Designing an antibody Fv against a Prosthecochloris FeoC protein

The target is the transcriptional regulator HTH-type FeoC domain-containing protein from Prosthecochloris.

Target sequence: MTLSDIKQHLSANGPATMSGLCTTFKTTKDTIEPLLEQWIRKGRITQLQQEEHTCNSAGSCSCCNDHKEMKTWYAWRGNA

Starting heavy (HC) and light (LC) chains, each numbered sequentially: VH: EVQLVESGGGLVQPGGSLRLSCAASGFTFSDYEIHWVRQAPGKGLEWVAYIRVENDETYYADSVKGRFTISADTSKNTAYLQMNSLRAEDTAVYYCARNSPGLSYPVTGLDYWGQGTLVTVSS VL: DIQMTQSPSSLSASVGDRVTITCRASQSIYFMLAWYQQKPGKAPKLLIYSANNLQSGVPSRFSGSRSGTDFTLTISSLQPEDFATYYCQQLKFDEYTFGQGTKVEIK

Co-folded model of the target and the binder:
């Protein structure tokens, strides 16, 4: 995946977590993080704190209001 | 302690020029954006411009584009707003404020503001 | 150009009232919205970032929520120090647009 692939994904789909990006691009944190950092230095990706509803272990549903986790999200800033 | 201090406001005639300064302290200046936001008397907030200090990337509101120039001097931890071709509708209190692009903390918003400096454009 | 439509433009309320202020974006900004409080003669103060995160030092009676492009600031029990003007701001697009403001006055 390229810098442009990351831009297109975040621009089209909105903010994503590191785990979401790794799943989407079939990659690892060590591979994608330097590319995200390039966009962050350019001011085009910003890091945000926001809740993600997750299931606890064993596949519990995230529909419960008691299973909130604060995570870092990566969001595209600016016009496409 | 994070501080932003504006200076350079005053009375100027239409068509004139003025340079505002925003002296920053208490944070790593190059890690942040510096924004200018103005407020005309009795009116709401209007975003004017920002600079990404690390790479000098700049953005302007349409109402000021071509007339105003934002810059930063990292050796002085100071941002500037050069205002040219001033009009009566530019009369406002001008605030500077910082925004984190997310490298250190994911607080997205203008979390620290200066006290404001008044610009009056009048015949 | 993105527009941020804030309502109401003003309201009157009593101490202890629940106050709700809304802001609508003309296009999707996801959760990239901040709320500010401004008292006369003072600079604005950040209350809420990323639509619903409370800034450090802000009382818990303030909360933010999002439904699509509609954003809400709620004060659960209005206090004397909360009489002020409130602004939303979008941070998705380069034109960092503010809403026109909501003045909360003593009834």
């Amino acid at each position: 995946m390229t810098l442009s692939d990351i831009k297109q994904h975040l621009s089209a789909n909105g903010p994503a977590t590191m785990s979401g990006l790794c799943t989407t691009f079939k990659t690892t944190k060590d591979t994608i993080e330097p590319l995200l950092e390039q966009w962050i230095r350019k001011g085009r990706i910003t890091q945000l704190q926001q809740e993600e509803h997750t299931c606890n272990s064993a596949g519990s549903c995230s529909c419960c209001n008691d299973h909130k986790e604060m995570k870092t999200w990566y969001a595209w800033r600016g016009n496409a | 302690e994070v501080q932003l201090v504006e200076s350079g406001g005053g009375l100027v005639q239409p068509g004139g020029s003025l340079r505002l300064s925003c002296a920053a302290s208490g944070f790593t200046f190059s890690d942040y954006e510096i924004h200018w936001v103005r407020q005309a008397p009795g009116k709401g907030l209007e975003w004017v411009a920002y600079i990404r200090v690390e790479n000098d990337e700049t953005y302007y509101a349409d109402s000021v584009k071509g007339r105003f120039t934002i810059s930063a001097d990292t050796s002085k931890n100071t941002a500037y707003l050069q205002m040219n071709s001033l009009r009566a509708e530019d009369t406002a209190v001008y605030y500077c404020a910082r925004n984190s692009p997310g490298l250190s903390y994911p607080v997205t918003g203008l979390d620290y503001w200066g006290q404001g400096t008044l610009v009056t454009v009048s015949s | 150009d993105i527009q941020m439509t804030q309502s109401p433009s003003s309201l009157s309320a009593s101490v202890g009232d629940r106050v709700t202020i809304t802001c609508r974006a003309s296009q999707s900004i996801y959760f990239m919205l901040a709320w500010y409080q401004q008292k006369p003669g003072k600079a604005p103060k950040l209350l809420i970032y990323s639509a619903n995160n409370l800034q450090s030092g802000v009382p818990s009676r303030f909360s933010g929520s999002r439904s699509g492009t509609d954003f809400t600031l709620t004060i659960s029990s209005l206090q004397p120090e909360d009489f002020a003007t409130y602004y939303c701001q979008q941070l998705k697009f380069d034109e960092y647009t503010f809403g026109q403001g909501t003045k909360v006055e003593i009834k």

Every structure and binding outcome described here comes from computation, not from experiment.

Problem: HC R52 hydrogen-bonds to the backbone of target R41, a residue HC E54 only grazes. What follows from R to Y at position 52 and E to Y at position 54?

Solution: The mutant ranks about level, so the starting design remains the current lead. HC Y52 bonds to the target I40 backbone and rests against K42 and G43, while HC Y54 packs and bonds with target R41. These gains may merely offset the arginine's loss.

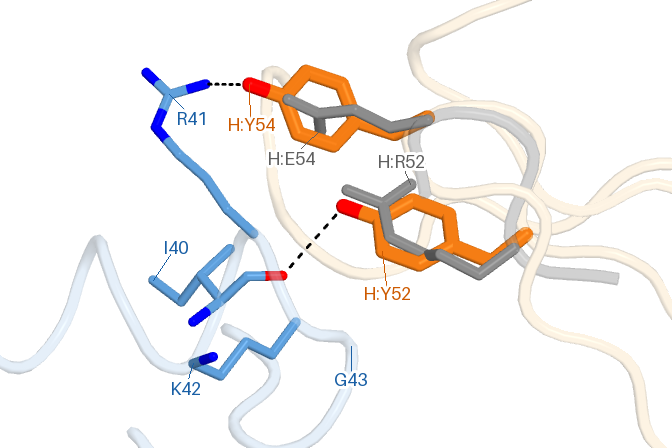
HC R to Y at position 52 and E to Y at position 54 beside target I40 to G43, with old side chains gray, new ones orange and the target blue. Only one of the repeated predictions is pictured each time, with dashes for its possible hydrogen bonds; only those that persist from model to model count as bonds in the text.

Problem: HC Y59 bonds to target R44, HC G102 brushes target T46 and Q47, and the LC S50 backbone bonds to target Q50. How do HC Y to Q at position 59, HC G to A at position 102 and LC S to L at position 50 fare?

Solution: This is expected to be a much weaker binder. No reliable model of the complex emerges, so contacts cannot explain why.

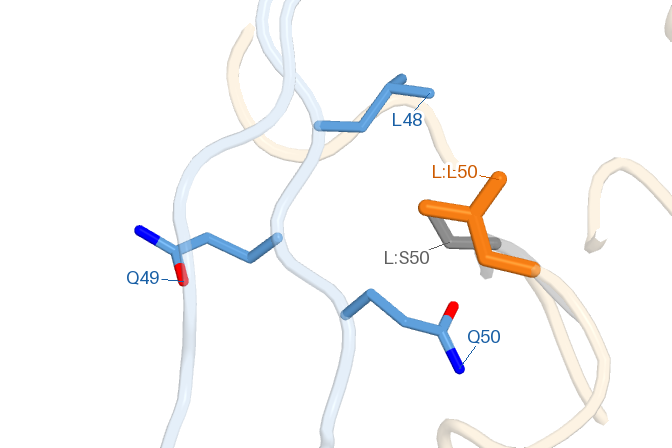
LC S to L at position 50 near target L48, Q49 and Q50.

Problem: LC Y30 covers target N13, G14 and P15, LC K92 bonds to the target backbone at W76 and G78, and LC Y96 bonds to target R77. What about Y to D at position 30, K to S at position 92 and Y to F at position 96?

Solution: The set is predicted to diminish binding. LC D30 reaches only target P15, LC S92 keeps just the backbone bond with target G78, and LC F96 meets target R77 without bonding. HC Y59 also releases target R44. Thinner packing and fewer hydrogen bonds plausibly share the blame.

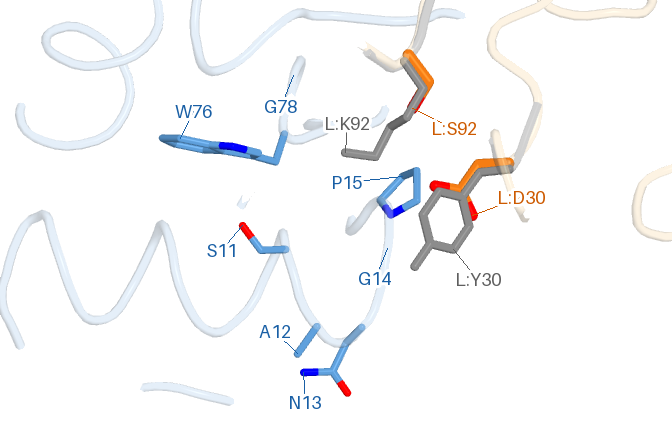
LC Y to D at position 30 and K to S at position 92, with target P15, W76 and G78.

Problem: HC R52 bonds to the target R41 backbone, HC T108 touches target L48, and LC Y30 covers target N13 to P15. What comes of HC R to M at position 52, HC T to I at position 108 and LC Y to F at position 30?

Solution: Predicted binding is essentially unchanged, and the current lead stays. HC M52 lies against target G43, and HC I108 reaches target T46 as well as L48. LC F30 covers the same loop, suggesting that the ring matters more than the hydroxyl.

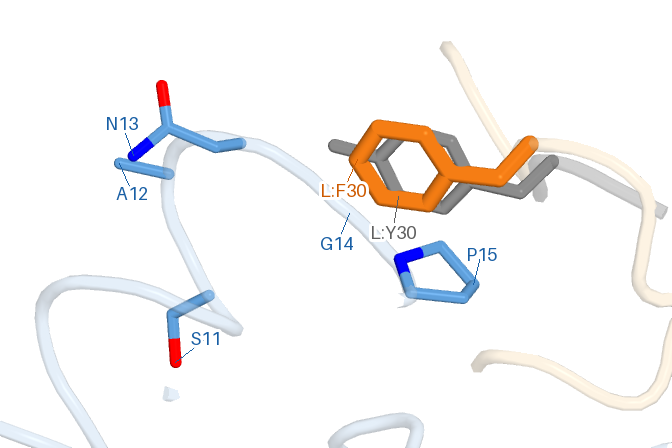
LC Y to F at position 30 beside target S11 to P15.

Problem: HC E54 grazes target R41, HC L103 rests on target I40 and bonds through its backbone to Q47, and LC Y96 bonds to target R77. What is the effect of HC E to Y at position 54, HC L to R at position 103 and LC Y to W at position 96?

Solution: The mutant ranks higher and becomes the current lead. HC R103 still rests on target I40, while HC Y54 and LC W96 make only glancing contact. The benefit may be indirect, since LC D94 gains packing against target G78 and a backbone bond to N79.

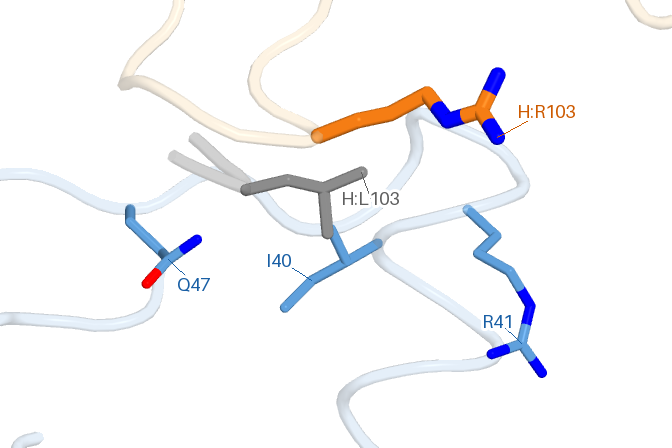
HC L to R at position 103 near target I40, R41 and Q47.

Problem: HC N99 skims target R77, HC R103 rests on target I40, and the LC S50 backbone bonds to target Q50. What happens with HC N to L at position 99, HC R to W at position 103 and LC S to G at position 50?

Solution: Together they are predicted to diminish binding sharply. HC W103 spreads over target I40 and R41, and HC L99 stays marginal. LC G50 loses its bond and LC D94 loses bonds to target N79, which may outweigh the added packing.

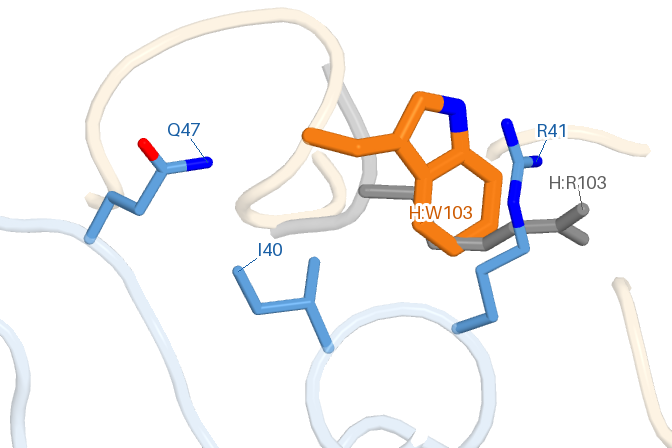
HC R to W at position 103 near target I40, R41 and Q47.

Problem: In the current lead, HC E57 and T108 lack stable contacts, HC V107 touches target T46, and LC N52 brushes target Q50. How do HC E to D at position 57, V to I at position 107 and T to L at position 108 fare alongside LC N to S at position 52?

Solution: This mutant is expected to be a stronger binder, and all four substitutions carry forward. HC L108 settles against target L48, and LC S52 bonds to target Q50. HC D57 only skims target K42, and HC I107 loses steady contact. The hydrophobic leucine pairing and the new bond are plausible contributors, though neither is isolated.

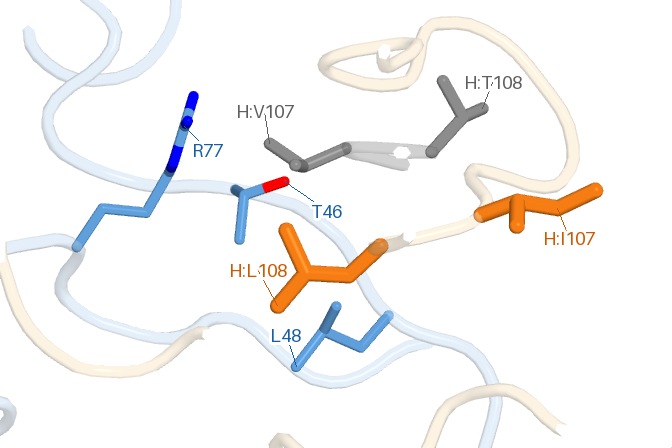
HC T to L at position 108 and V to I at position 107, with target T46, L48 and R77.

Problem: HC R52 packs and bonds with the target G43 backbone, close to the like charges of R44 and R77, while HC D57 skims target K42. What about R to N at position 52 and D to E at position 57?

Solution: The pair ranks lower. HC N52 bonds to the target K42 backbone instead, and HC E57 stays peripheral. Despite gains elsewhere, HC Y54 leaves target G43 and HC N55 loses its bond to target K42. Asparagine may be too short to preserve this loop's fit, even though it removes a repulsive charge.

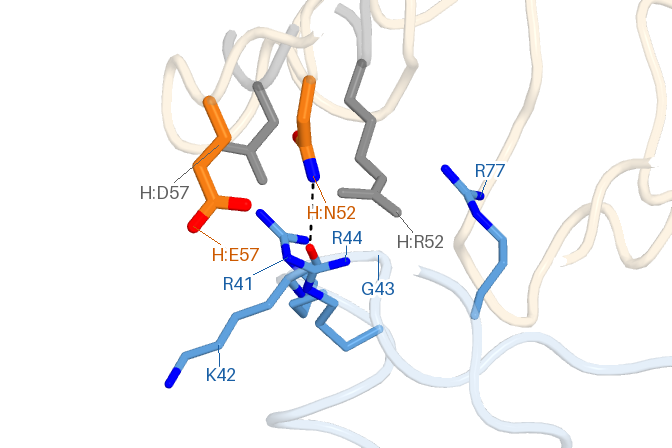
HC R to N at position 52 and D to E at position 57, with target R41 to R44 and R77.

Problem: LC L91 has no lasting target contact, and LC F93 lightly touches target G78 and N79. What follows from L to V at position 91 and F to Y at position 93?

Solution: They are predicted to boost binding and join the current lead. Neither residue gains contacts, but HC L108 now also reaches target T46 and R77. A subtle repacking between the two chains could be responsible.

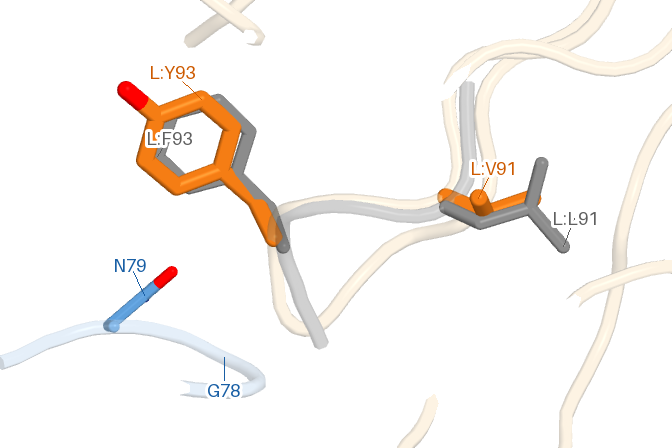
LC F to Y at position 93 and L to V at position 91, with target G78 and N79.

Problem: HC R103 grazes target E37, I40, R41 and Q47. LC Y30 covers target N13 to P15 and bonds to the G14 backbone, while LC F31 nestles among target P15, L48, Q50 and W73. What comes of HC R to L at position 103, LC Y to R at position 30 and LC F to L at position 31?

Solution: The mutant ranks far lower, with no dependable binding geometry. Because the starting design accommodates HC L103, losing the two aromatic rings is the likelier cause.

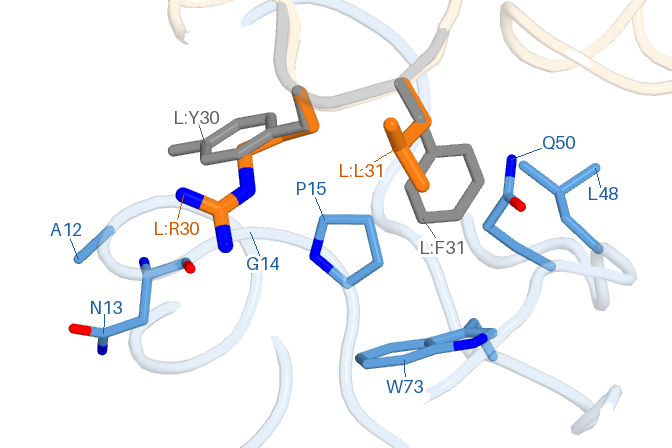
LC Y to R at position 30 and F to L at position 31, overlaid on the earlier pose near target P15, L48 and W73.

Problem: HC R103 has those same faint contacts, LC F31 touches its four target residues, and LC S50 bonds to target Q50. What happens with HC R to N at position 103, LC F to P at position 31 and LC S to F at position 50?

Solution: A much weaker binder is expected. LC P31 misses target P15 and W73, LC F50 trades its bond for contact with target L48, and LC Y30 slips off target N13. HC N103 remains marginal, so the damage probably lies in the light chain.

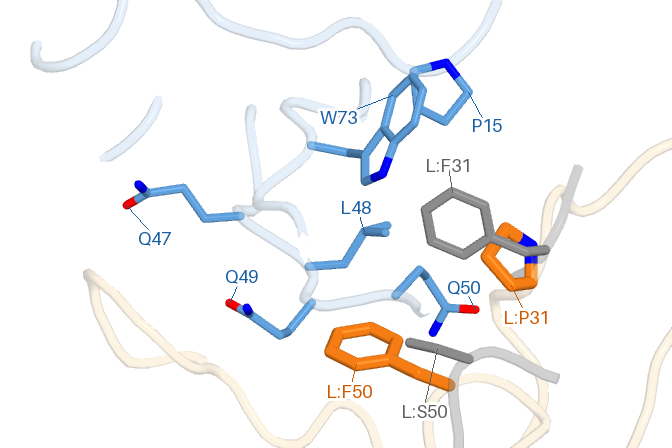
LC F to P at position 31 and S to F at position 50, with target P15, L48, Q50 and W73.

Problem: HC P106 touches target Q47, HC L108 meets target T46, L48 and R77, LC Y30 covers target N13 to P15, and LC N53 bonds to the target Q49 backbone. How do HC P to V at position 106, HC L to M at position 108, LC Y to F at position 30 and LC N to L at position 53 fare?

Solution: The ranking hardly moves, leaving the current lead in place. The first three preserve their packing, and LC L53 lies against target Q49 and M70. That contact may compensate for the lost bonds to target G14 and Q49.

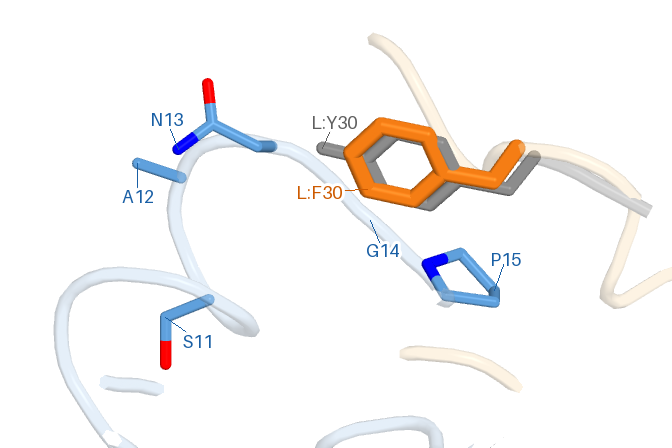
LC Y to F at position 30 alongside target N13, G14 and P15.

Problem: HC P106 touches target Q47, LC S50 bonds to target Q50, and LC D94 hugs target G78 and N79, with several bonds to the latter. What about HC P to L at position 106, LC S to F at position 50 and LC D to V at position 94?

Solution: These substitutions are predicted to diminish binding greatly. HC L106 meets target T46 and R77 and bonds to the Q47 backbone, while LC F50 lies along target L48 to Q50 without its bond. LC V94 disengages, and the extra packing apparently cannot replace the polar contacts.

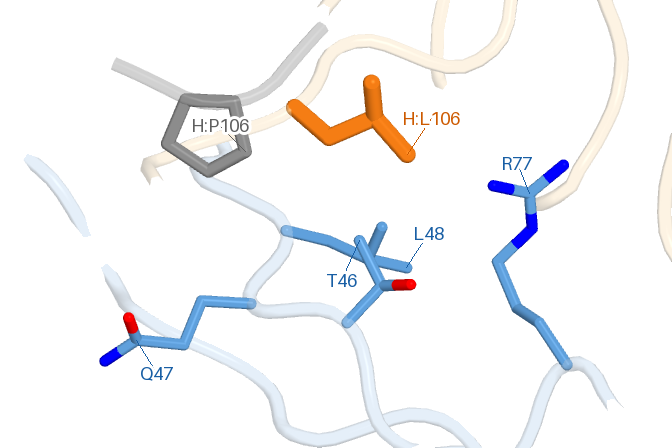
HC P to L at position 106 near target T46, Q47, L48 and R77.

Problem: HC R52 holds target G43, HC D57 skims target K42, HC L108 meets target T46, L48 and R77, and LC K92 bonds to target W76 and G78. What follows from HC R to Q at position 52, D to F at position 57 and L to R at position 108, plus LC K to R at position 92?

Solution: Comparable binding is expected, and the current lead stands. HC Q52 keeps the target G43 bond, and HC F57 leans on target R44. HC R108 disengages, LC R92 loses its bonds, and LC D94 loses some too. Reduced charge repulsion and new HC Y50 contacts with target R44 and R77 may balance those losses.

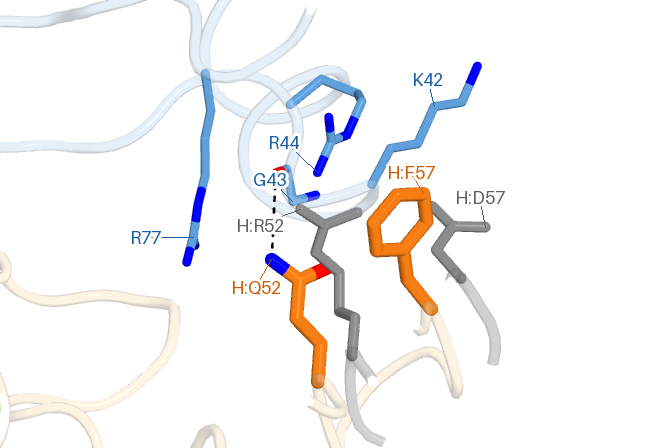
HC R to Q at position 52 and D to F at position 57, with target K42, G43, R44 and R77.

Problem: HC Y50 brushes target R77, HC P101 skims target T46 and R77, HC R103 grazes the region around target I40, and LC M32 sits against target L48 and A75. What comes of HC Y to R at position 50, P to F at position 101 and R to S at position 103, with LC M to W at position 32?

Solution: This combination ranks far lower and yields no trustworthy pose. Crowding by the larger rings or repulsion from target R77 is possible, but remains conjecture.

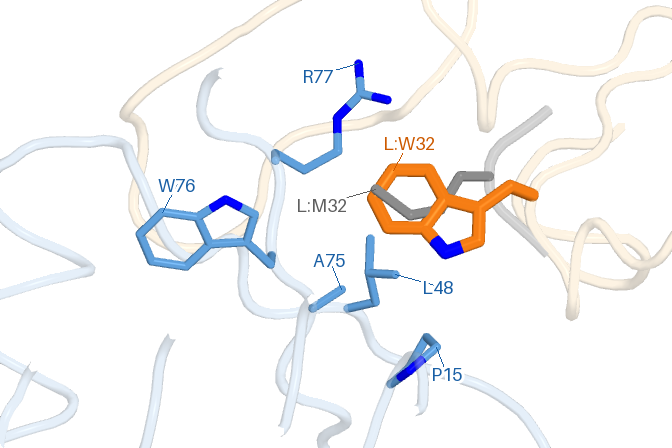
LC M to W at position 32 near target P15, L48 and A75 to R77.

Problem: HC Y50 brushes target R77, HC Y54 rests on target G43, HC R103 grazes the region around target I40, and LC D94 grips target G78 and N79. How do HC Y to A at position 50, Y to E at position 54 and R to K at position 103 fare with LC D to G at position 94?

Solution: The mutant is expected to be a far weaker binder. None of the new residues holds a stable contact, and HC R52 and N55 lose their bonds to the target backbone. Loosening two patches at once probably explains the drop.

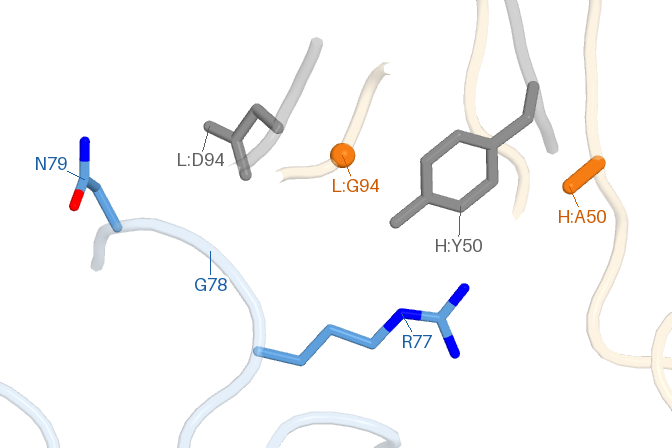
LC D to G at position 94 and HC Y to A at position 50, with target R77, G78 and N79.

The best design is the ninth mutant, which ranks far higher than the start and has a confidently predicted interface. It carries HC Y54, D57, R103, I107 and L108, with LC S52, V91, Y93 and W96.

Final sequence: VH: EVQLVESGGGLVQPGGSLRLSCAASGFTFSDYEIHWVRQAPGKGLEWVAYIRVYNDDTYYADSVKGRFTISADTSKNTAYLQMNSLRAEDTAVYYCARNSPGRSYPILGLDYWGQGTLVTVSS VL: DIQMTQSPSSLSASVGDRVTITCRASQSIYFMLAWYQQKPGKAPKLLIYSASNLQSGVPSRFSGSRSGTDFTLTISSLQPEDFATYYCQQVKYDEWTFGQGTKVEIK

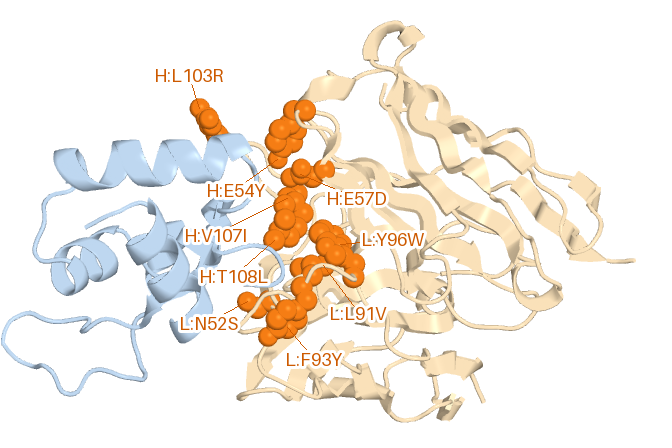
The whole final complex, with the target pale blue, the binder pale orange and side chains that differ from the start as orange spheres.

Against this target, the predictions favor aromatic rings at LC 30 and 31 around target P15, with either tyrosine or phenylalanine at 30. They favor serines at LC 50 and 52 bonding to target Q50, and aspartate at LC 94 bonding to target N79. LC M32 and HC L108 supply hydrophobic packing around target L48, though HC 108 tolerates alternatives. HC E33 pairs with target R77 but is never varied, while HC 52 seems to prefer a side chain long enough to reach target G43.

The predictions disfavor sets that remove the rings at LC 30 and 31, replace LC S50 or strip away LC D94, even when packing grows elsewhere. Because every mutant combines substitutions, each preference at a single position is an inference.